Designing a nanobody against a Clostridium DUF5348 domain-containing protein

The target, a DUF5348 domain-containing protein from Clostridium or possibly one domain of it, has this sequence: MTKDFLKPSKWTNGRWCIGNNELSCGYPISVKIKNRWVQGRVEHTGKSYYFLSDNFRIDLSENLYTRDDYKK

The starting binder is a nanobody of 124 residues: QVQLVESGGGLVQAGGSLRLSCAASERIDSNYAMGWFRQAPGKEREFVAAIYLGFGGTDYADSVKGRFTISRDNNKNTISLQMNSLKPEDTAVYYCAANEPKGIPYSYSNYDHWGQGTQVTVSS

This is the structural model for those sequences.
């Protein structure tokens, strides 16, 4: 499972990547918060992408340490 | 606005297979999810399967996991639902749906575009 800080996509303006994997609506990821992995998915408001979990939502940024949860 | 047209429904014996298709009237980009819902007489419309058009991920209702497969034709505005090991309980009108860029694919209320439906009848 790929773990990395998010980076802006070089392919699609406004999208984000974990390593070389571009994220889009519905993509399963986890975000590391206070030493715990929180599971969720990437979603889009019509303006920007965010991380959505059962309990909260976070705008995507380079400060997020993430894990790619998509199993091909 | 996008229009969705289902095809492939029909009558089949239990244990049999059918393949449904849904064609969209215009190009659908990676911000959409598309899916299948079904409604049996006297029951509420229920989620069957969805595909995320951006990365190709899929989700299924527990009742169809392992039997149904949703897929997309990479060259066309078409999704398909391969239905294997059909049971009489799968009898319903099957609807193709698409939501706009956002939302949760499981929720009926998040889908803005619907097809007319195609009847699937599974005889015992």
């Amino acid at each position: 499972m790929t773990k990395d800080f998010l980076k802006p996509s070089k392919w699609t303006n406004g999208r984000w990547c974990i390593g070389n994997n571009e994220l889009s609506c519905g993509y399963p990821i986890s975000v590391k918060i206070k030493n715990r992995w929180v599971q969720g998915r990437v979603e889009h408001t019509g303006k920007s992408y965010y991380f959505l979990s059962d309990n909260f939502r976070i705008d995507l940024s380079e400060n997020l340490y993430t894990r790619d949860d998509y199993k091909k | 606005q996008v229009q969705l047209v289902e095809s492939g429904g029909g009558l089949v014996q239990a244990g049999g297979s059918l393949r449904l298709s849904c064609a969209a009237s215009e190009r659908i980009d990676s911000n959409y999810a598309m899916g299948w819902f079904r409604q049996a007489p006297g029951k509420e419309r229920e989620f069957v399967a969805a595909i995320y058009l951006g990365f190709g991920g899929t989700d299924y209702a527990d009742s169809v996991k392992g039997r149904f497969t949703i897929s997309r034709d990479n060259n066309k505005n078409t999704i398909s639902l391969q239905m294997n090991s059909l049971k009489p309980e799968d009898t319903a009108v099957y609807y193709c749906a698409a939501n706009e860029p956002k939302g949760i694919p499981y929720s009926y209320s998040n889908y803005d575009h619907w097809g007319q439906g195609t009847q699937v009848t599974v005889s015992s």

The site spans target strands bearing Gly26, Tyr27, Pro28, Glu43, His44 and Tyr49, and loops bearing Arg15, Cys25 and Tyr70. Numbering runs sequentially along each chain, without an antibody scheme, and residues are the binder's unless marked as the target's. Every structure and ranking here is predicted by computation, and none is measured. Each design is made from the running best and compared with it.

What happens with S30D, Y52T and K102S? Ser30 in CDR1 hydrogen-bonds to target Arg15, Tyr52 in CDR2 rests on target Gly26 and hydrogen-bonds to target Arg41, and Lys102 in CDR3 grazes target Glu43 and His44. The design ranks far worse and has no reliable pose. Threonine may be too small to replace the ring, though any of the three could be responsible.

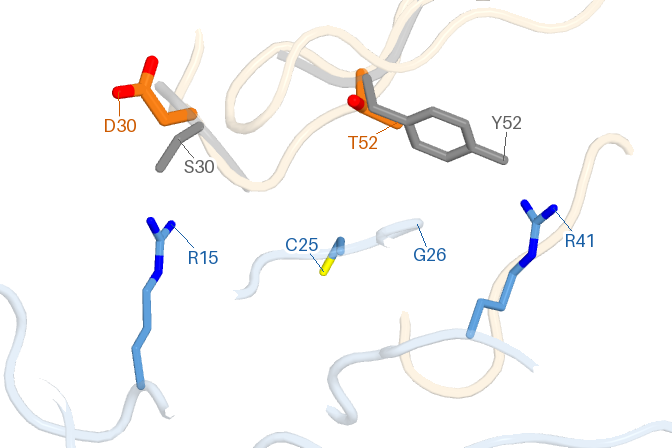
Y52T and S30D are overlaid on the earlier pose near target Arg15, Gly26 and Arg41, with old side chains gray, new ones orange and target residues blue. The close-ups each come from a single predicted structure, whose polar contacts are dashed; some don't hold up in repeat predictions, and the text doesn't count them.

How do Y52F and S109E fare? The first removes the hydroxyl from the ring beside target Gly26 and Arg41, while Ser109 in CDR3 has no stable contact. The pair ranks worse, and its placement is uncertain. Losing the bond to target Arg41 may cost something in this setting.

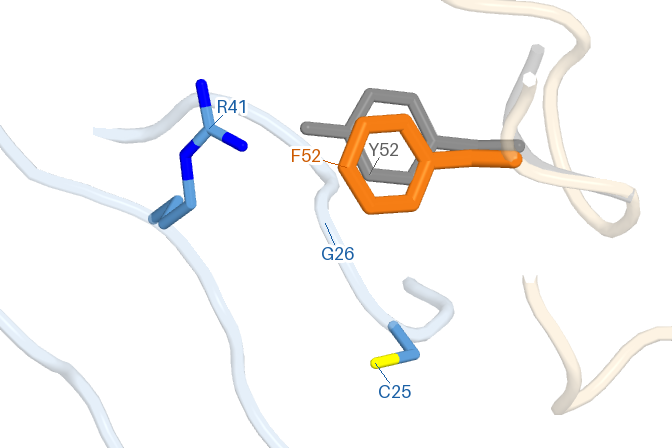
Y52F is shown near target Cys25, Gly26 and Arg41.

What about N31F, P101K and G103Y? Asn31 in CDR1 hydrogen-bonds to target Tyr49. In CDR3, Pro101 has no lasting contact and Gly103 skims target Glu43. This design ranks far worse, with no dependable pose. Phenylalanine cannot make the hydrogen bond, and the other substitutions may reshape CDR3.

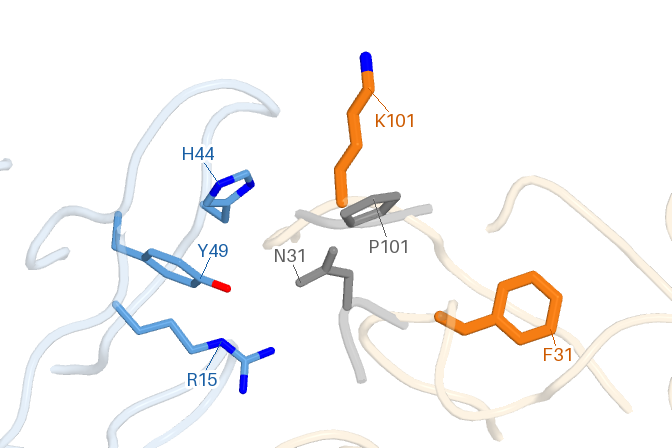
N31F and P101K are overlaid on the earlier pose near target Arg15, His44 and Tyr49.

Where do G57E, P101I and K102R lead? Gly57 in CDR2 brushes target Tyr70, Pro101 stays clear, and Lys102 grazes target Glu43 and His44. They rank far worse and leave the pose unresolved. Such faint contacts explain little, but glycine and proline may matter for loop shape.

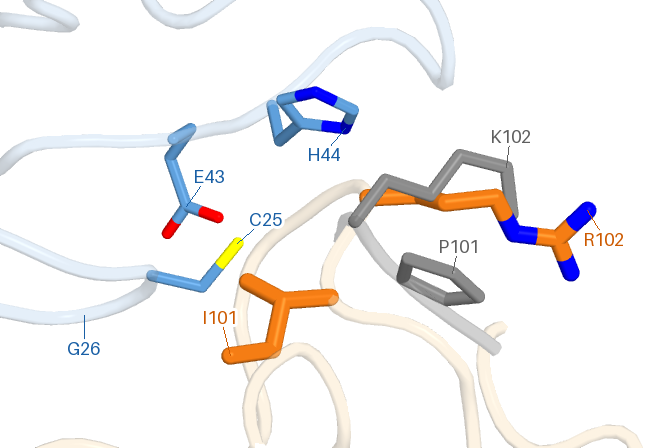
P101I and K102R are overlaid on the earlier pose near target Cys25, Glu43 and His44.

What follows from Y52W, K102E and G103P? Tyr52 meets target Gly26 and Arg41, while Lys102 and Gly103 lightly touch target Glu43. The ranking is far worse, with no convincing placement. A larger ring, an acid near an acid and a stiffened backbone are all possible causes.

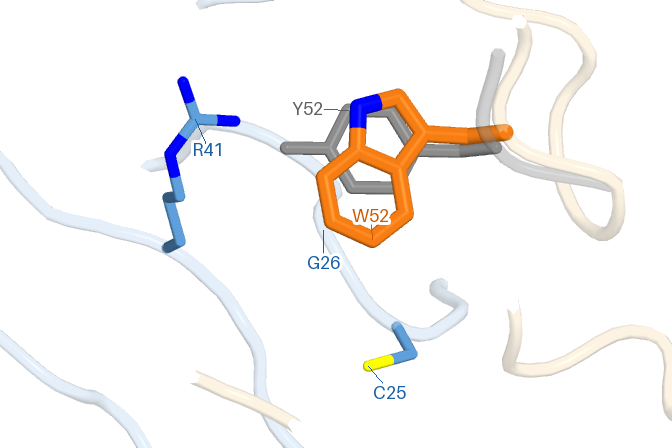
Y52W is shown near target Cys25, Gly26 and Arg41.

How do S30R, N31V and P101T compare? Ser30 and Asn31 hydrogen-bond to target Arg15 and Tyr49 respectively, and Pro101 has no steady partner. They rank far worse, without a trustworthy pose. The new arginine may repel target Arg15, and valine has no polar group to offer target Tyr49.

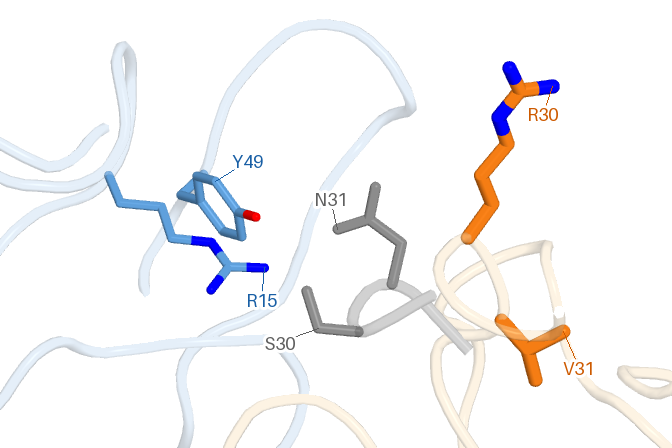
N31V and S30R are overlaid on the earlier pose near target Arg15 and Tyr49.

What do S30L and N31S do? They replace the same partners of target Arg15 and Tyr49. The design ranks worse, and its pose is uncertain. Leucine's side chain cannot hydrogen-bond, and serine may not reach as far as asparagine.

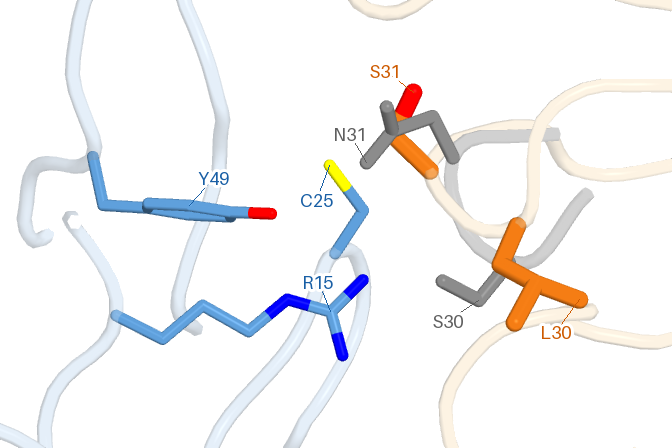
N31S and S30L are shown near target Arg15, Cys25 and Tyr49.

What comes of F55N and D59N in CDR2? Phe55 lies against target Gly26, Tyr27, Pro28 and Tyr70, and Asp59 forms a salt bridge with target Arg41. Together they rank far worse, with no settled pose. Asparagine supplies neither a broad nonpolar face nor a charge, and either loss could matter.

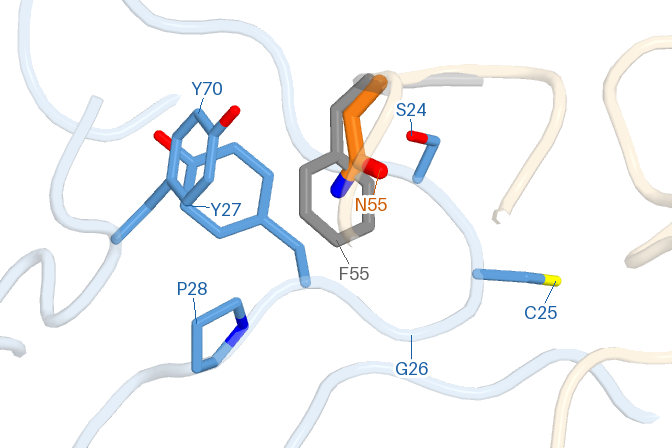
F55N is overlaid on the earlier pose near target Gly26, Tyr27, Pro28 and Tyr70.

How do N31D, Y52F and Y111F fare? Asn31 bonds to target Tyr49, Tyr52 meets target Gly26 and Arg41, and Tyr111 in CDR3 has no stable contact. The design ranks better and becomes the running best.

Asp31 keeps the bond to target Tyr49, adds a salt bridge to target Arg15 and a hydrogen bond to the backbone of target Cys25, and nestles against target Cys25 and Tyr49. Phe52 stays on target Gly26 without the Arg41 bond, and Phe111 remains out of contact. Since Y52F ranked worse alongside S109E, the acid's new contacts are a plausible explanation, though its effect is not isolated.

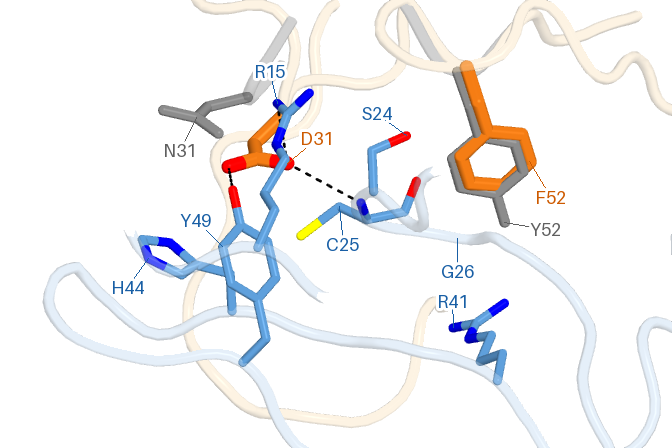
N31D and Y52F are shown near target Arg15, Cys25, Gly26, Arg41 and Tyr49.

What happens with D31T, F52Q and G54Y? Asp31 engages target Arg15, Cys25 and Tyr49, Phe52 covers target Gly26, and Gly54 in CDR2 skims target Ser24. The result ranks far worse and lacks a reliable pose. Losing the charge, losing the ring or crowding the loop could each contribute.

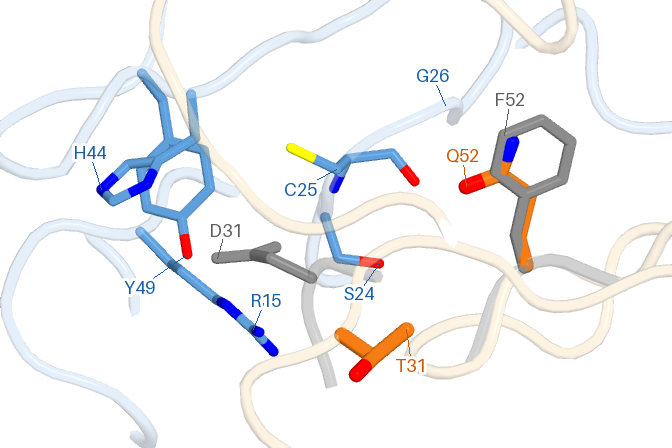
D31T and F52Q are overlaid on the earlier pose near target Arg15, Cys25, Gly26 and Tyr49.

And F52R with G56P? Phe52 rests on target Gly26, and Gly56 in CDR2 brushes target Tyr70. This pair ranks far worse, its placement unresolved. Arginine brings positive charge near target Arg41, and proline may forbid a turn that glycine allows.

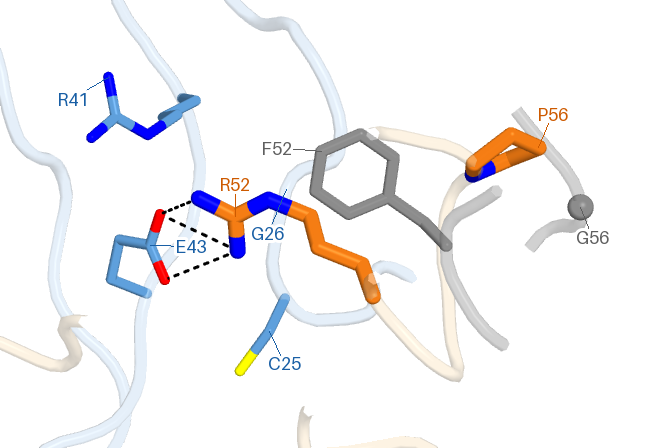
F52R and G56P are shown near target Gly26, Arg41 and Glu43.

What do N99L, G103A and S109E do in CDR3? Asn99 and Ser109 have no steady partners, and Gly103 now grazes target His44 and Thr45. The design ranks better, so all three carry forward. Ala103 keeps those light touches and also brushes target Tyr50 and Arg57, while Leu99 and Glu109 make no stable contact. These contacts hardly explain the gain, which may come from loop shape.

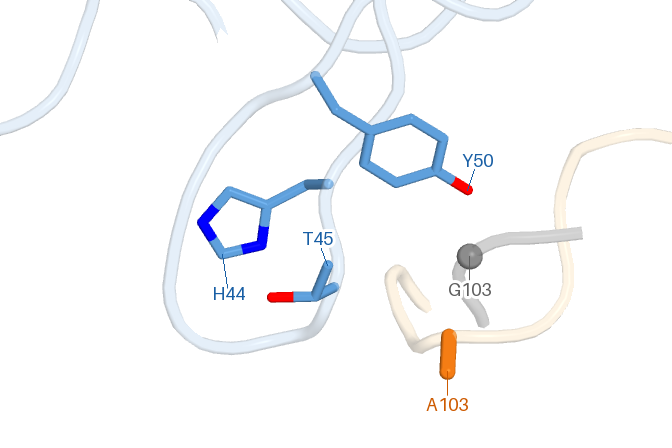
G103A is shown near target His44, Thr45 and Tyr50.

How do D31S, G57W and K102H compare? Asp31 bonds to target Arg15, Cys25 and Tyr49, Gly57 skims target Tyr70, and Lys102 grazes target His44 and Thr45. They rank far worse, with no dependable pose. Serine cannot keep the salt bridge, and tryptophan may crowd CDR2.

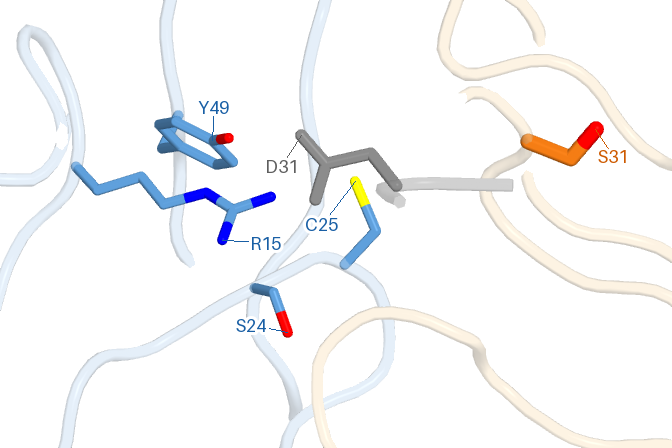
D31S is overlaid on the earlier pose near target Arg15, Cys25 and Tyr49.

Where do S30Q, D31R and Y106V lead? Ser30 and Asp31 both engage target Arg15. Tyr106 in CDR3 leans on target Arg41 and makes backbone hydrogen bonds to it and to target Glu43. The ranking is far worse, and no clear pose emerges. Reversing the charge beside target Arg15 is a likely cause, although the smaller valine may also lose packing.

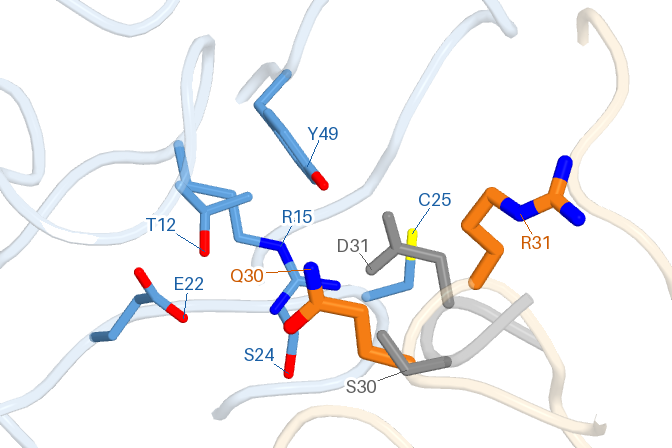
D31R and S30Q are overlaid on the earlier pose near target Arg15, Cys25 and Tyr49.

What about E100D and I104G? Neither Glu100 nor Ile104, both in CDR3, has a stable target contact. The design ranks far better and becomes the running best. The new residues also stay out of contact, but Pro101 now settles on target Cys25 and Lys102 on target Gly46, while Tyr106 loses its backbone bond to target Arg41. A shorter acid and a flexible glycine may together let the loop seat differently.

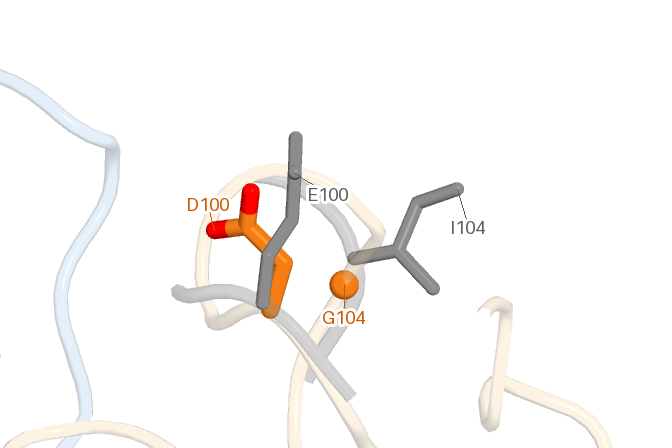
I104G and E100D are shown, with no target residue close enough to be drawn.

What follows from S30P, G54N and F55Y? Ser30 bonds to target Arg15, Gly54 skims target Ser24, and Phe55 lies against target Gly26, Tyr27, Pro28 and Tyr70. The design ranks worse. Asn54 rests on and hydrogen-bonds to target Ser24, and Tyr55 keeps the ring's packing while bonding to the backbone of target Gly26. Pro30, however, only grazes target Arg15. The lost bond or altered loop geometry may outweigh the additions.

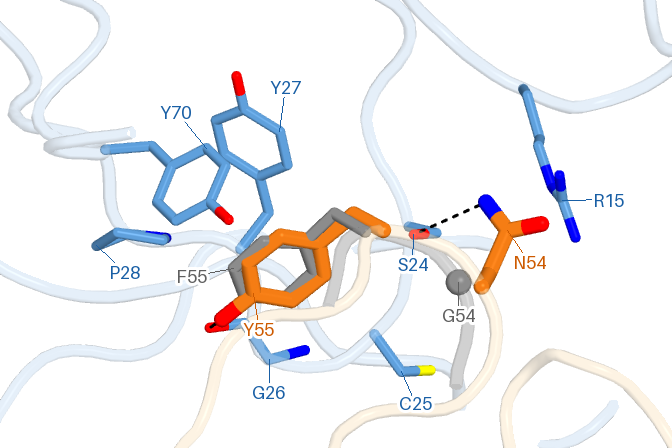
F55Y and G54N are shown near target Ser24, Gly26, Tyr27, Pro28 and Tyr70.

How do F55W, G57P and P105M fare? Phe55 covers the patch around target Pro28, Gly57 brushes target Tyr70, and Pro105 in CDR3 sits against target Glu43 and Leu52. They rank far worse, without a convincing pose. Tryptophan may be too large, and adding or removing proline may distort either loop.

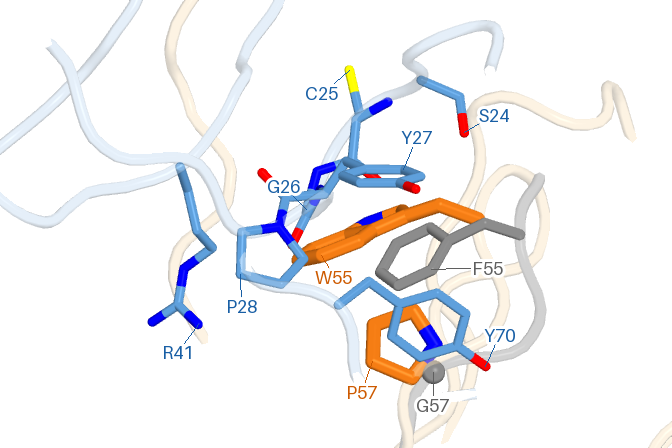
F55W and G57P are overlaid on the earlier pose near target Gly26, Tyr27, Pro28 and Tyr70.

The best design overall carries N31D, Y52F, N99L, E100D, G103A, I104G, S109E and Y111F. It ranks far better than the start and has a confidently predicted interface. Its sequence is: QVQLVESGGGLVQAGGSLRLSCAASERIDSDYAMGWFRQAPGKEREFVAAIFLGFGGTDYADSVKGRFTISRDNNKNTISLQMNSLKPEDTAVYYCAALDPKAGPYSYENFDHWGQGTQVTVSS

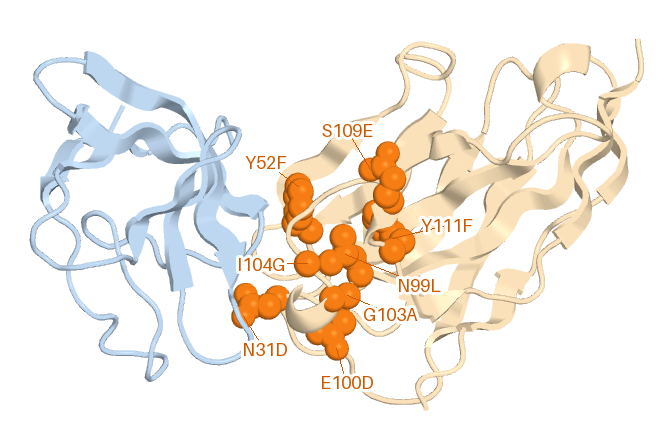
The final complex is shown with the target pale blue, the binder pale orange and side chains that differ from the start as orange spheres.

For this target, the predictions favor small polar residues in CDR1: Ser30 for target Arg15, and the short acid Asp31 for target Arg15, Cys25 and Tyr49. In CDR2 they favor aromatic rings, with Phe52 on target Gly26 and Phe55 across target Gly26, Tyr27, Pro28 and Tyr70. In CDR3, Pro101 meets target Cys25, Lys102 meets target Gly46, Pro105 meets target Glu43 and Leu52, and the Tyr106 backbone bonds to target Glu43. Asp100 and Gly104 appear to help indirectly.

The predictions disfavor designs that put positive charge near target Arg15, remove the ring at binder position 52 or 55, enlarge either to tryptophan, or replace the CDR2 glycines or CDR3 prolines. Every design combines substitutions, so these preferences for individual positions remain inferences.